Interviewer: The target is a DUF4174 domain-containing protein from an unclassified Pelagicoccus.

Target sequence: MIHLIFALLSMIFHWQSFGSGSAAGSLESAQWKHRVLAYVVASDTQRDEIERTLESENAELVDRDLLLVNLGEIELETRHSLEMGPEEKKLWREFWDLGLSESRFILIGKDGGTKATQRDNLELEPFFNLIDLMPMRRAELRARDDSSQLK

Starting minibinder: SKELDILIEIFLNLNKIFKELEEEKEKKKDKGEIKKIEEKIKYVSSLQNFYNSLWDKVFFEEYGIPGVSD

Computed backbone of the complex, before any changes:
């Protein structure tokens, strides 16, 4: 029951976002365009550490098409993030069964599937290593090399 | 391996086609034309899903551990 209602609300919300002309995307709009790092930060003390981690690795995030999506209530200053309204944040928190009291980090592939999760602390290196094994990542790097050789 | 290399080339071409369709969709204003392009994008995405599954199988056959689809 709840999963059917959630799926229906997601479809209605997706339609309304396009109809309203909002530039704020949903996670569905990222499918096949971006990988996603979705997260909840549970405390203000963690925010500063996580902001520093994301900023220090920003080039590696961009290189892998990682779009940052804050599903929590504690805001972070980030680059290359997807803006999301509080109602959509709540729907996705319910989808992944996320509370606000524990920090969580979810890696989502270009196909929209959940690939890995982390609790409490963020470590980007394991996520980057996992992405680098993926076939579309290898295709991206090959295309980049082919374009360089043509020039 | 040869099989994995072929799969990477397939993804290279599918990524290119997907990008071109998305760019064409951004230029259209007519709902009928947008819907036709979205149907093509959906077909390309179904091929991407298929080859993701094949990657896992071929990778496992070669290395004894499952690959990770994107």
């Amino acid at each position: 029951m709840i999963h059917l209602i959630f799926a229906l609300l997601s479809m209605i919300f997706h339609w309304q976002s396009f109809g309203s002309g909002s530039a704020a995307g949903s996670l569905e709009s990222a499918q096949w365009k971006h990988r996603v790092l979705a997260y909840v930060v549970a405390s203000d003390t963690q925010r500063d550490e996580i902001e520093r981690t994301l900023e220090s690795e920003n080039a590696e995030l961009v290189d892998r098409d990682l779009l940052l999506v804050n599903l929590g209530e504690i805001e972070l200053e980030t680059r290359h993030s997807l803006e999301m309204g509080p109602e959509e944040k709540k729907l996705w928190r319910e989808f992944w069964d996320l509370g606000l009291s524990e920090s969580r980090f979810i890696l989502i592939g270009k196909d929209g599937g959940t690939k890995a999760t982390q609790r409490d602390n963020l470590e980007l290196e394991p996520f980057f290593n996992l992405i680098d094994l993926m076939p579309m990542r290898r295709a991206e790097l090959r295309a980049r090399d082919d374009s360089s050789q043509l020039k | 391996s040869k099989e994995l290399d072929i799969l990477i080339e397939i993804f290279l071409n599918l990524n290119k086609i997907f990008k071109e369709l998305e760019e064409e969709k951004e230029k259209k204003k007519d709902k009928g034309e947008i819907k036709k392009i979205e149907e093509k994008i959906k077909y390309v995405s179904s091929l991407q899903n298929f080859y993701n599954s094949l990657w896992d199988k071929v990778f496992f056959e070669e290395y004894g551990i499952p690959g990770v689809s994107d």

Designer: All structures and effects on binding here come from computer predictions, not measurements.

Interviewer: What does I8H do, in the binder's first helix?

Designer: Computed binding goes down sharply. Ile8 rests against the target's Arg138, Ala139 and Arg142, and with histidine the binder has no reliable placement. The polar ring may suit that surface poorly.

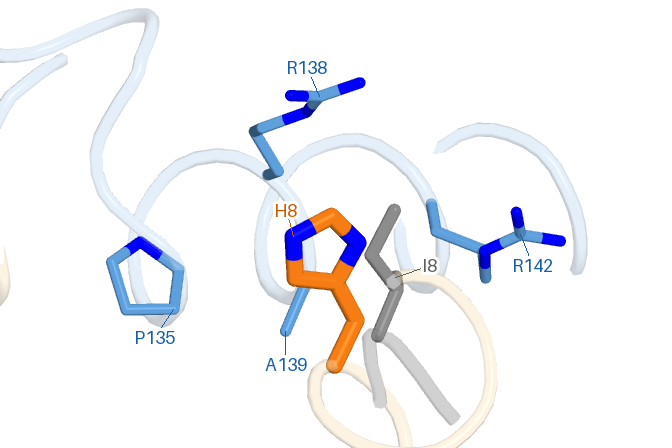
I8H near target Pro135, Arg138, Ala139 and Arg142, with the old side chain gray, the new one orange and target residues blue. The close-ups each come from a single predicted structure, whose polar contacts are dashed; a bond that most other predictions lack is treated as absent in the text.

Interviewer: And I8R with E22D?

Designer: It is a far poorer predicted binder, with no dependable position. Arg8 would bring positive charge beside the target's arginines, while the shorter Asp22 might weaken Glu22's salt bridge to target Lys33. Either could contribute.

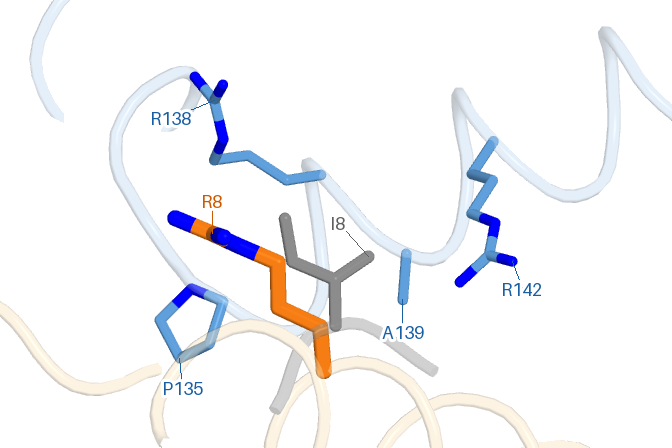
I8R near target Pro135, Arg138, Ala139 and Arg142.

Interviewer: What about I8E?

Designer: Predicted affinity increases, and this becomes the baseline. Glu8 lies against the target's Pro135 and Arg138 and forms salt bridges with Arg138 and Arg142. It seems to preserve packing while adding a complementary charge.

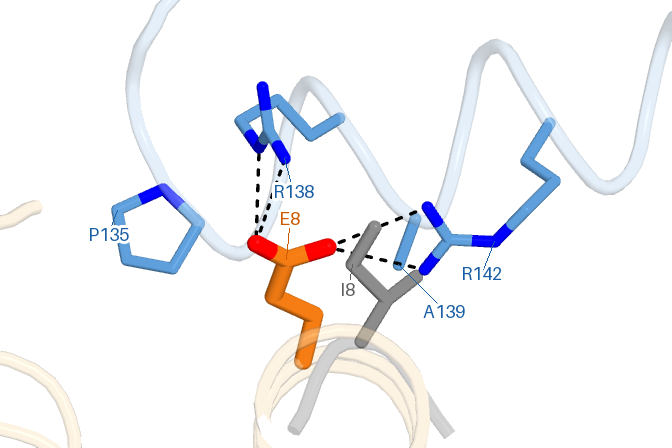
I8E near target Pro135, Arg138, Ala139 and Arg142.

Interviewer: How does F11I fare in that helix?

Designer: Predicted affinity is essentially unchanged, so we keep the baseline. Ile11 retains Phe11's contact with the target's Pro135 and Met136 but loses Trp32, and the binder's Asn52 loses its hydrogen bond to target Asp111. The aromatic ring appears dispensable.

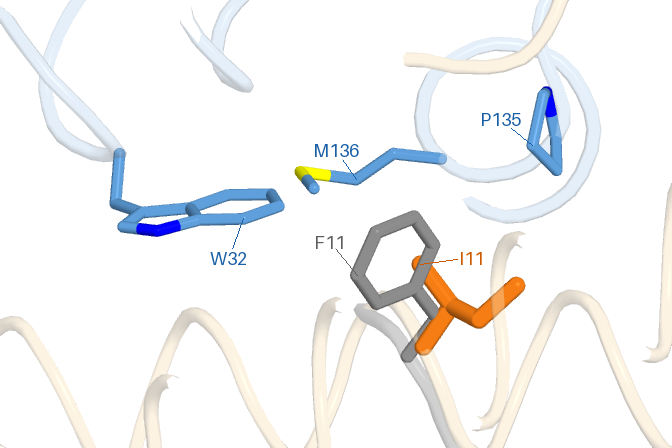
F11I near target Trp32, Pro135 and Met136.

Interviewer: Suppose N15R is paired with D70G, at the binder's tail.

Designer: The modelled interface deteriorates badly, leaving no trustworthy arrangement. Asn15 sits against target Met136, where arginine may be too large. Glycine removes the side chain of Asp70, which forms a salt bridge with the target's Arg35 and nestles against Met134, Pro135 and Met136. I can't separate the effects.

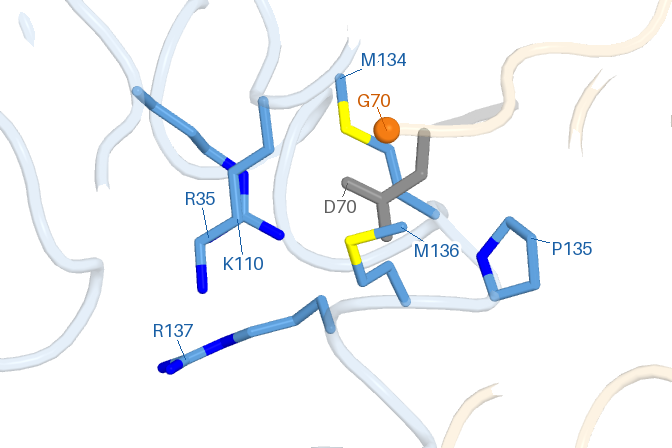
D70G near target Arg35, Lys110, Met134, Pro135 and Met136.

Interviewer: And N15L alone?

Designer: Predicted affinity is much lower, and the binder's placement becomes uncertain. Leucine might seem a natural partner for target Met136, so Asn15's contact doesn't explain this. The site may need a small polar group.

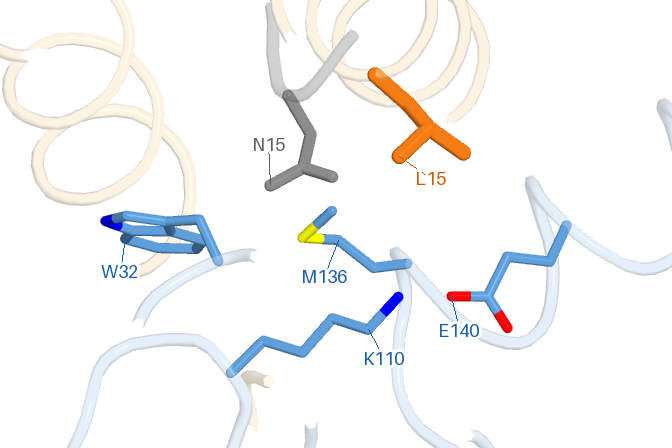
N15L near target Trp32, Lys110, Met136 and Glu140.

Interviewer: What happens with N15D and K19W?

Designer: Computed binding goes down. Asp15 still touches target Met136, while Trp19 meets target Lys33 and removes Lys19's like-charge approach to target Lys110. The binder's Asp5 loses packing against target Arg142, but the contacts offer no clear cause.

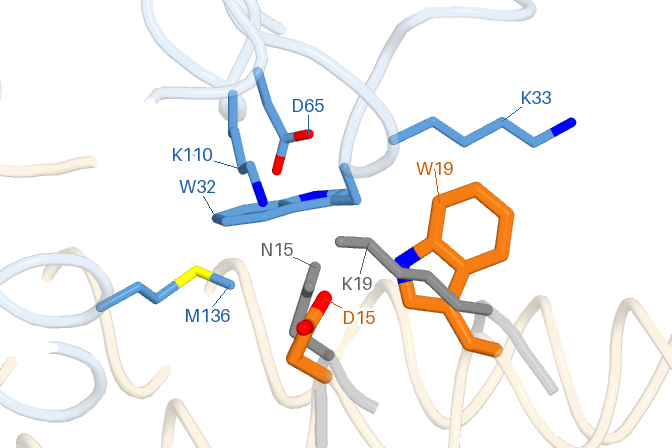
N15D and K19W near target Trp32, Lys33, Lys110 and Met136.

Interviewer: How about W55F in the second helix, with S69Y in the tail?

Designer: Predicted affinity decreases steeply, and no convincing complex emerges. In the baseline, Trp55 leans on target Pro135 and Ser69 hydrogen-bonds to target Lys115. A smaller ring could loosen the former, or bulky tyrosine could disrupt the latter.

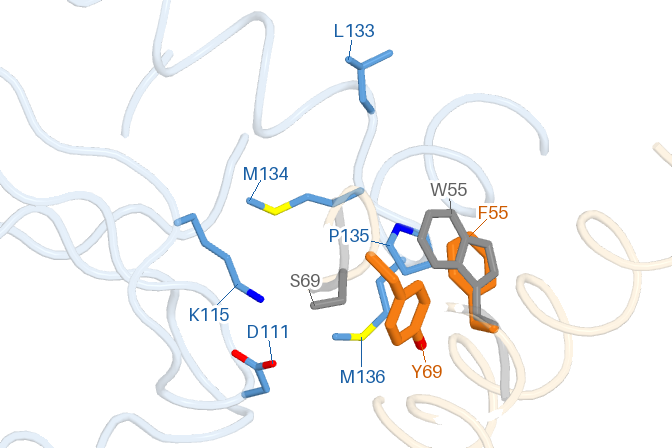
W55F and S69Y, overlaid on the earlier design's pose, near target Lys115, Met134 and Pro135.

Interviewer: What comes of F11N with L12H?

Designer: That is a poorer predicted binder. Asn11 only grazes the target's Pro135 and Met136, which Phe11 covers. His12 keeps Leu12's contact with target Ala139 and Glu140 but loses Met136. Putting polar groups beside this greasy patch may be the cost, though neither change is isolated.

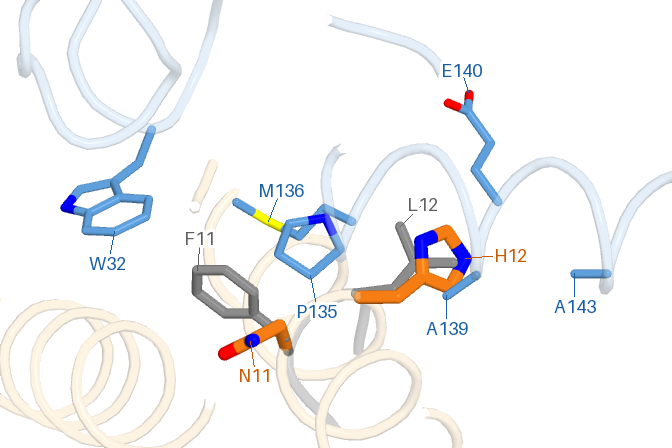
F11N and L12H near target Trp32, Pro135, Met136, Ala139 and Glu140.

Interviewer: And E8A?

Designer: Computed binding goes down a long way, with no reliable placement. Alanine cannot form Glu8's salt bridges to the target's Arg138 and Arg142, and has little of the bulk isoleucine offers. The position probably needs well-fitting packing, ideally with negative charge.

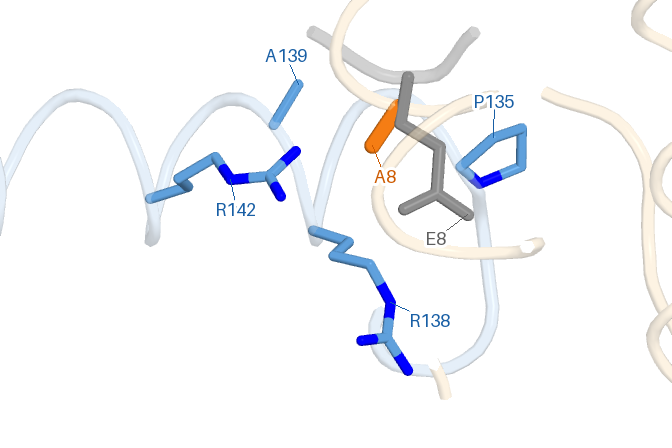
E8A near target Pro135, Arg138, Ala139 and Arg142.

Interviewer: What do F11A and F18Y do together, both in the first helix?

Designer: The modelled interface improves, and both changes enter the baseline. Ala11 gives up most of Phe11's contact. Tyr18 stays against target Trp32, as Phe18 does, and adds a hydrogen bond to the backbone of target Gln31. The binder's Asn15 also gains one to target Lys110, though Asn52 and Ser69 lose hydrogen bonds. The credit belongs to the pair.

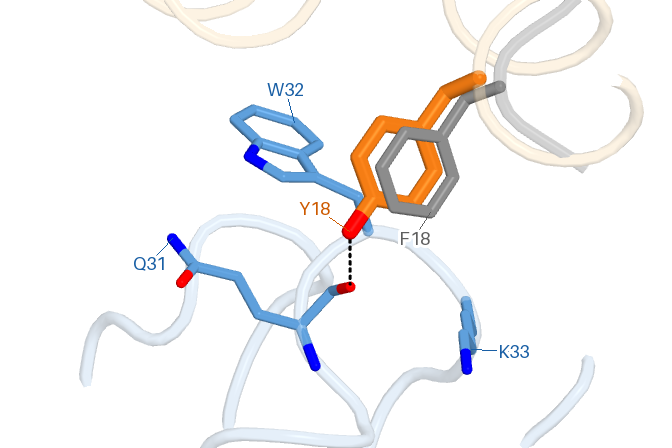
F18Y near target Gln31, Trp32 and Lys33.

Interviewer: Then Y18N?

Designer: Predicted affinity is far lower. Asn18 scarcely reaches target Trp32, the bond to target Gln31 disappears, and the binder's Asn15 lets go of target Lys110. Since phenylalanine also serves here, the ring is probably what matters most.

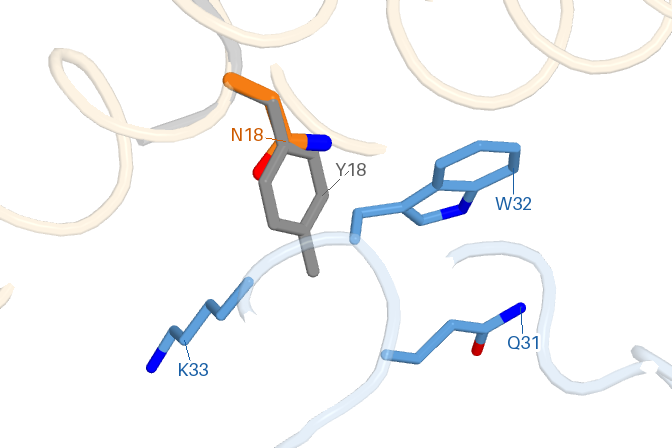
Y18N near target Gln31, Trp32 and Lys33.

Interviewer: What about N49Y in the second helix?

Designer: Computed binding stays about level, and the baseline stands. Asn49 only brushes target Trp32, whereas Tyr49 lies against the target's His3 and Trp32 and hydrogen-bonds to Gln31 and the Asp111 backbone. Why that brings no gain is unclear.

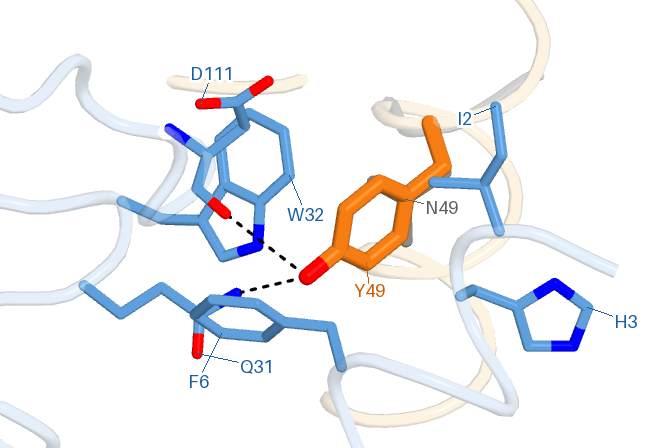
N49Y near target His3, Gln31, Trp32 and Asp111.

Interviewer: And L12W with the tail change V68P?

Designer: The modelled interface is about as good as before, so neither is kept. Trp12 extends Leu12's reach to the target's Met136 and Ala143. Pro68 keeps Val68's contact with target Leu130, trading Lys115 for Leu133. Both sites may accept other nonpolar shapes, or the effects may cancel.

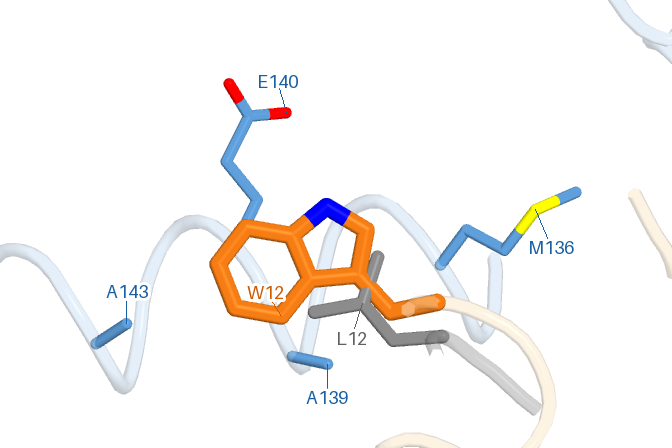
L12W near target Met136, Ala139, Glu140 and Ala143.

Interviewer: What does E9K do in the first helix?

Designer: Predicted affinity decreases. Glu9 forms a salt bridge with target Arg142, while Lys9 loses it and just skims target Ala139. This again suggests that the arginine-rich helix prefers acidic partners.

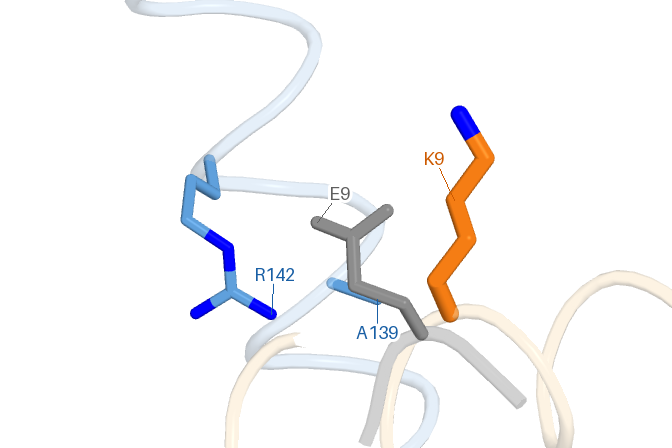
E9K near target Ala139 and Arg142.

Interviewer: How about K19V and Q48M, one in each helix?

Designer: This is a better predicted binder and becomes the baseline. Val19 makes little contact, giving up Lys19's salt bridge to target Asp65 but also its closeness to the positive target Lys110. Met48 replaces Gln48 against target Trp32, plausibly a better partner for that ring. Elsewhere, the binder's Ser69 regains a hydrogen bond to target Lys115, and Glu22 loses its salt bridge to target Lys33. Either change could drive the gain.

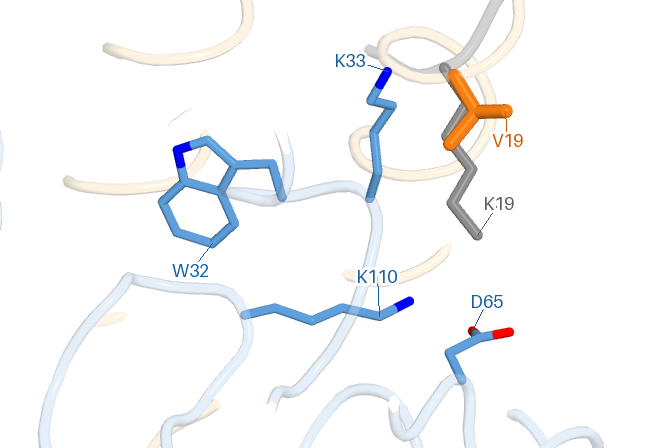
K19V near target Trp32, Lys33, Asp65 and Lys110.

Interviewer: And N15M with Y18E?

Designer: The modelled interface deteriorates greatly. Met15 touches the target's Trp32 and Met136 but lacks Asn15's hydrogen bonds to Lys110 and the Trp32 backbone. Glu18 largely abandons Tyr18's packing against target Trp32 and Lys33. Both losses echo earlier designs, so both may matter.

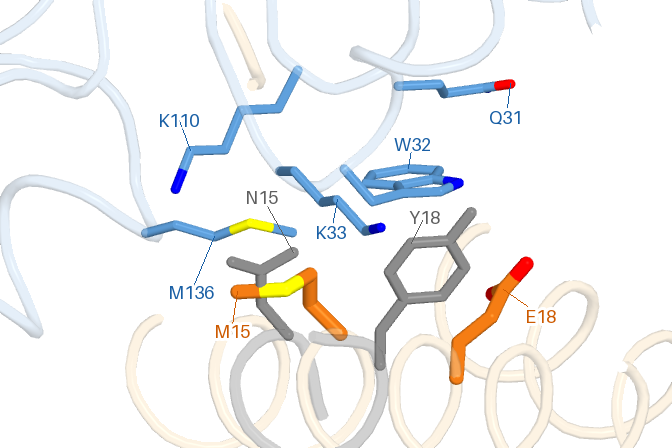
N15M and Y18E near target Trp32, Lys33, Lys110 and Met136.

Interviewer: What about E9K with A11V?

Designer: Computed binding goes down. Val11 sits more fully on target Met136 than Ala11 does, but Lys9 again forfeits the salt bridge to target Arg142. E9K is unfavorable alone, so it is the likelier cause.

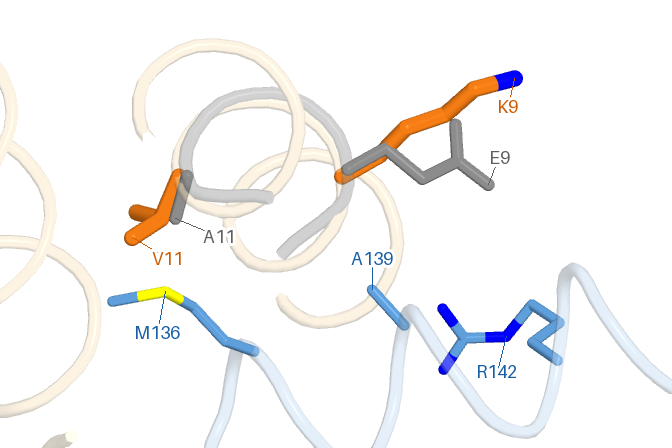
E9K and A11V near target Met136, Ala139 and Arg142.

Interviewer: Which design comes out best overall?

Designer: The one carrying I8E, F11A, F18Y, K19V and Q48M. Its predicted affinity is far higher than the starting design's, and its interface is modelled with confidence.

Its sequence is: SKELDILEEIALNLNKIYVELEEEKEKKKDKGEIKKIEEKIKYVSSLMNFYNSLWDKVFFEEYGIPGVSD

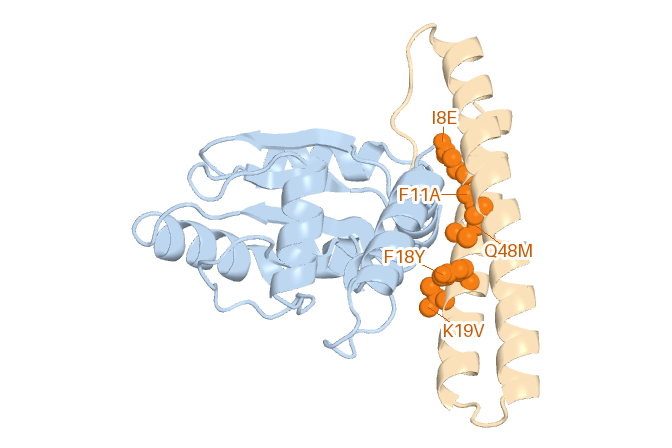
The final complex, with the target pale blue, the binder pale orange and side chains that differ from the start as orange spheres.

Interviewer: So what does this target want from a binder?

Designer: The predictions favor acidic residues facing the target's Arg138 and Arg142, supplied by the binder's Asp5, Glu8 and Glu9. Around target Trp32, they favor an aromatic ring at binder position 18 and hydrogen-bonding Asn15, with Met48 alongside and Val19 in place of lysine. The binder's Trp55 against target Pro135, Ser69 against target Lys115 and Asp70 against target Arg35 look worth preserving, although they change only in pairs.

Binder positions 11, 12, 49 and 68 seem more forgiving, but extra contact there brings no evident predicted gain. The things to avoid are positive charge at 8 or 9, histidine or alanine at 8, larger or greasy replacements at 15, and losing the ring at 18.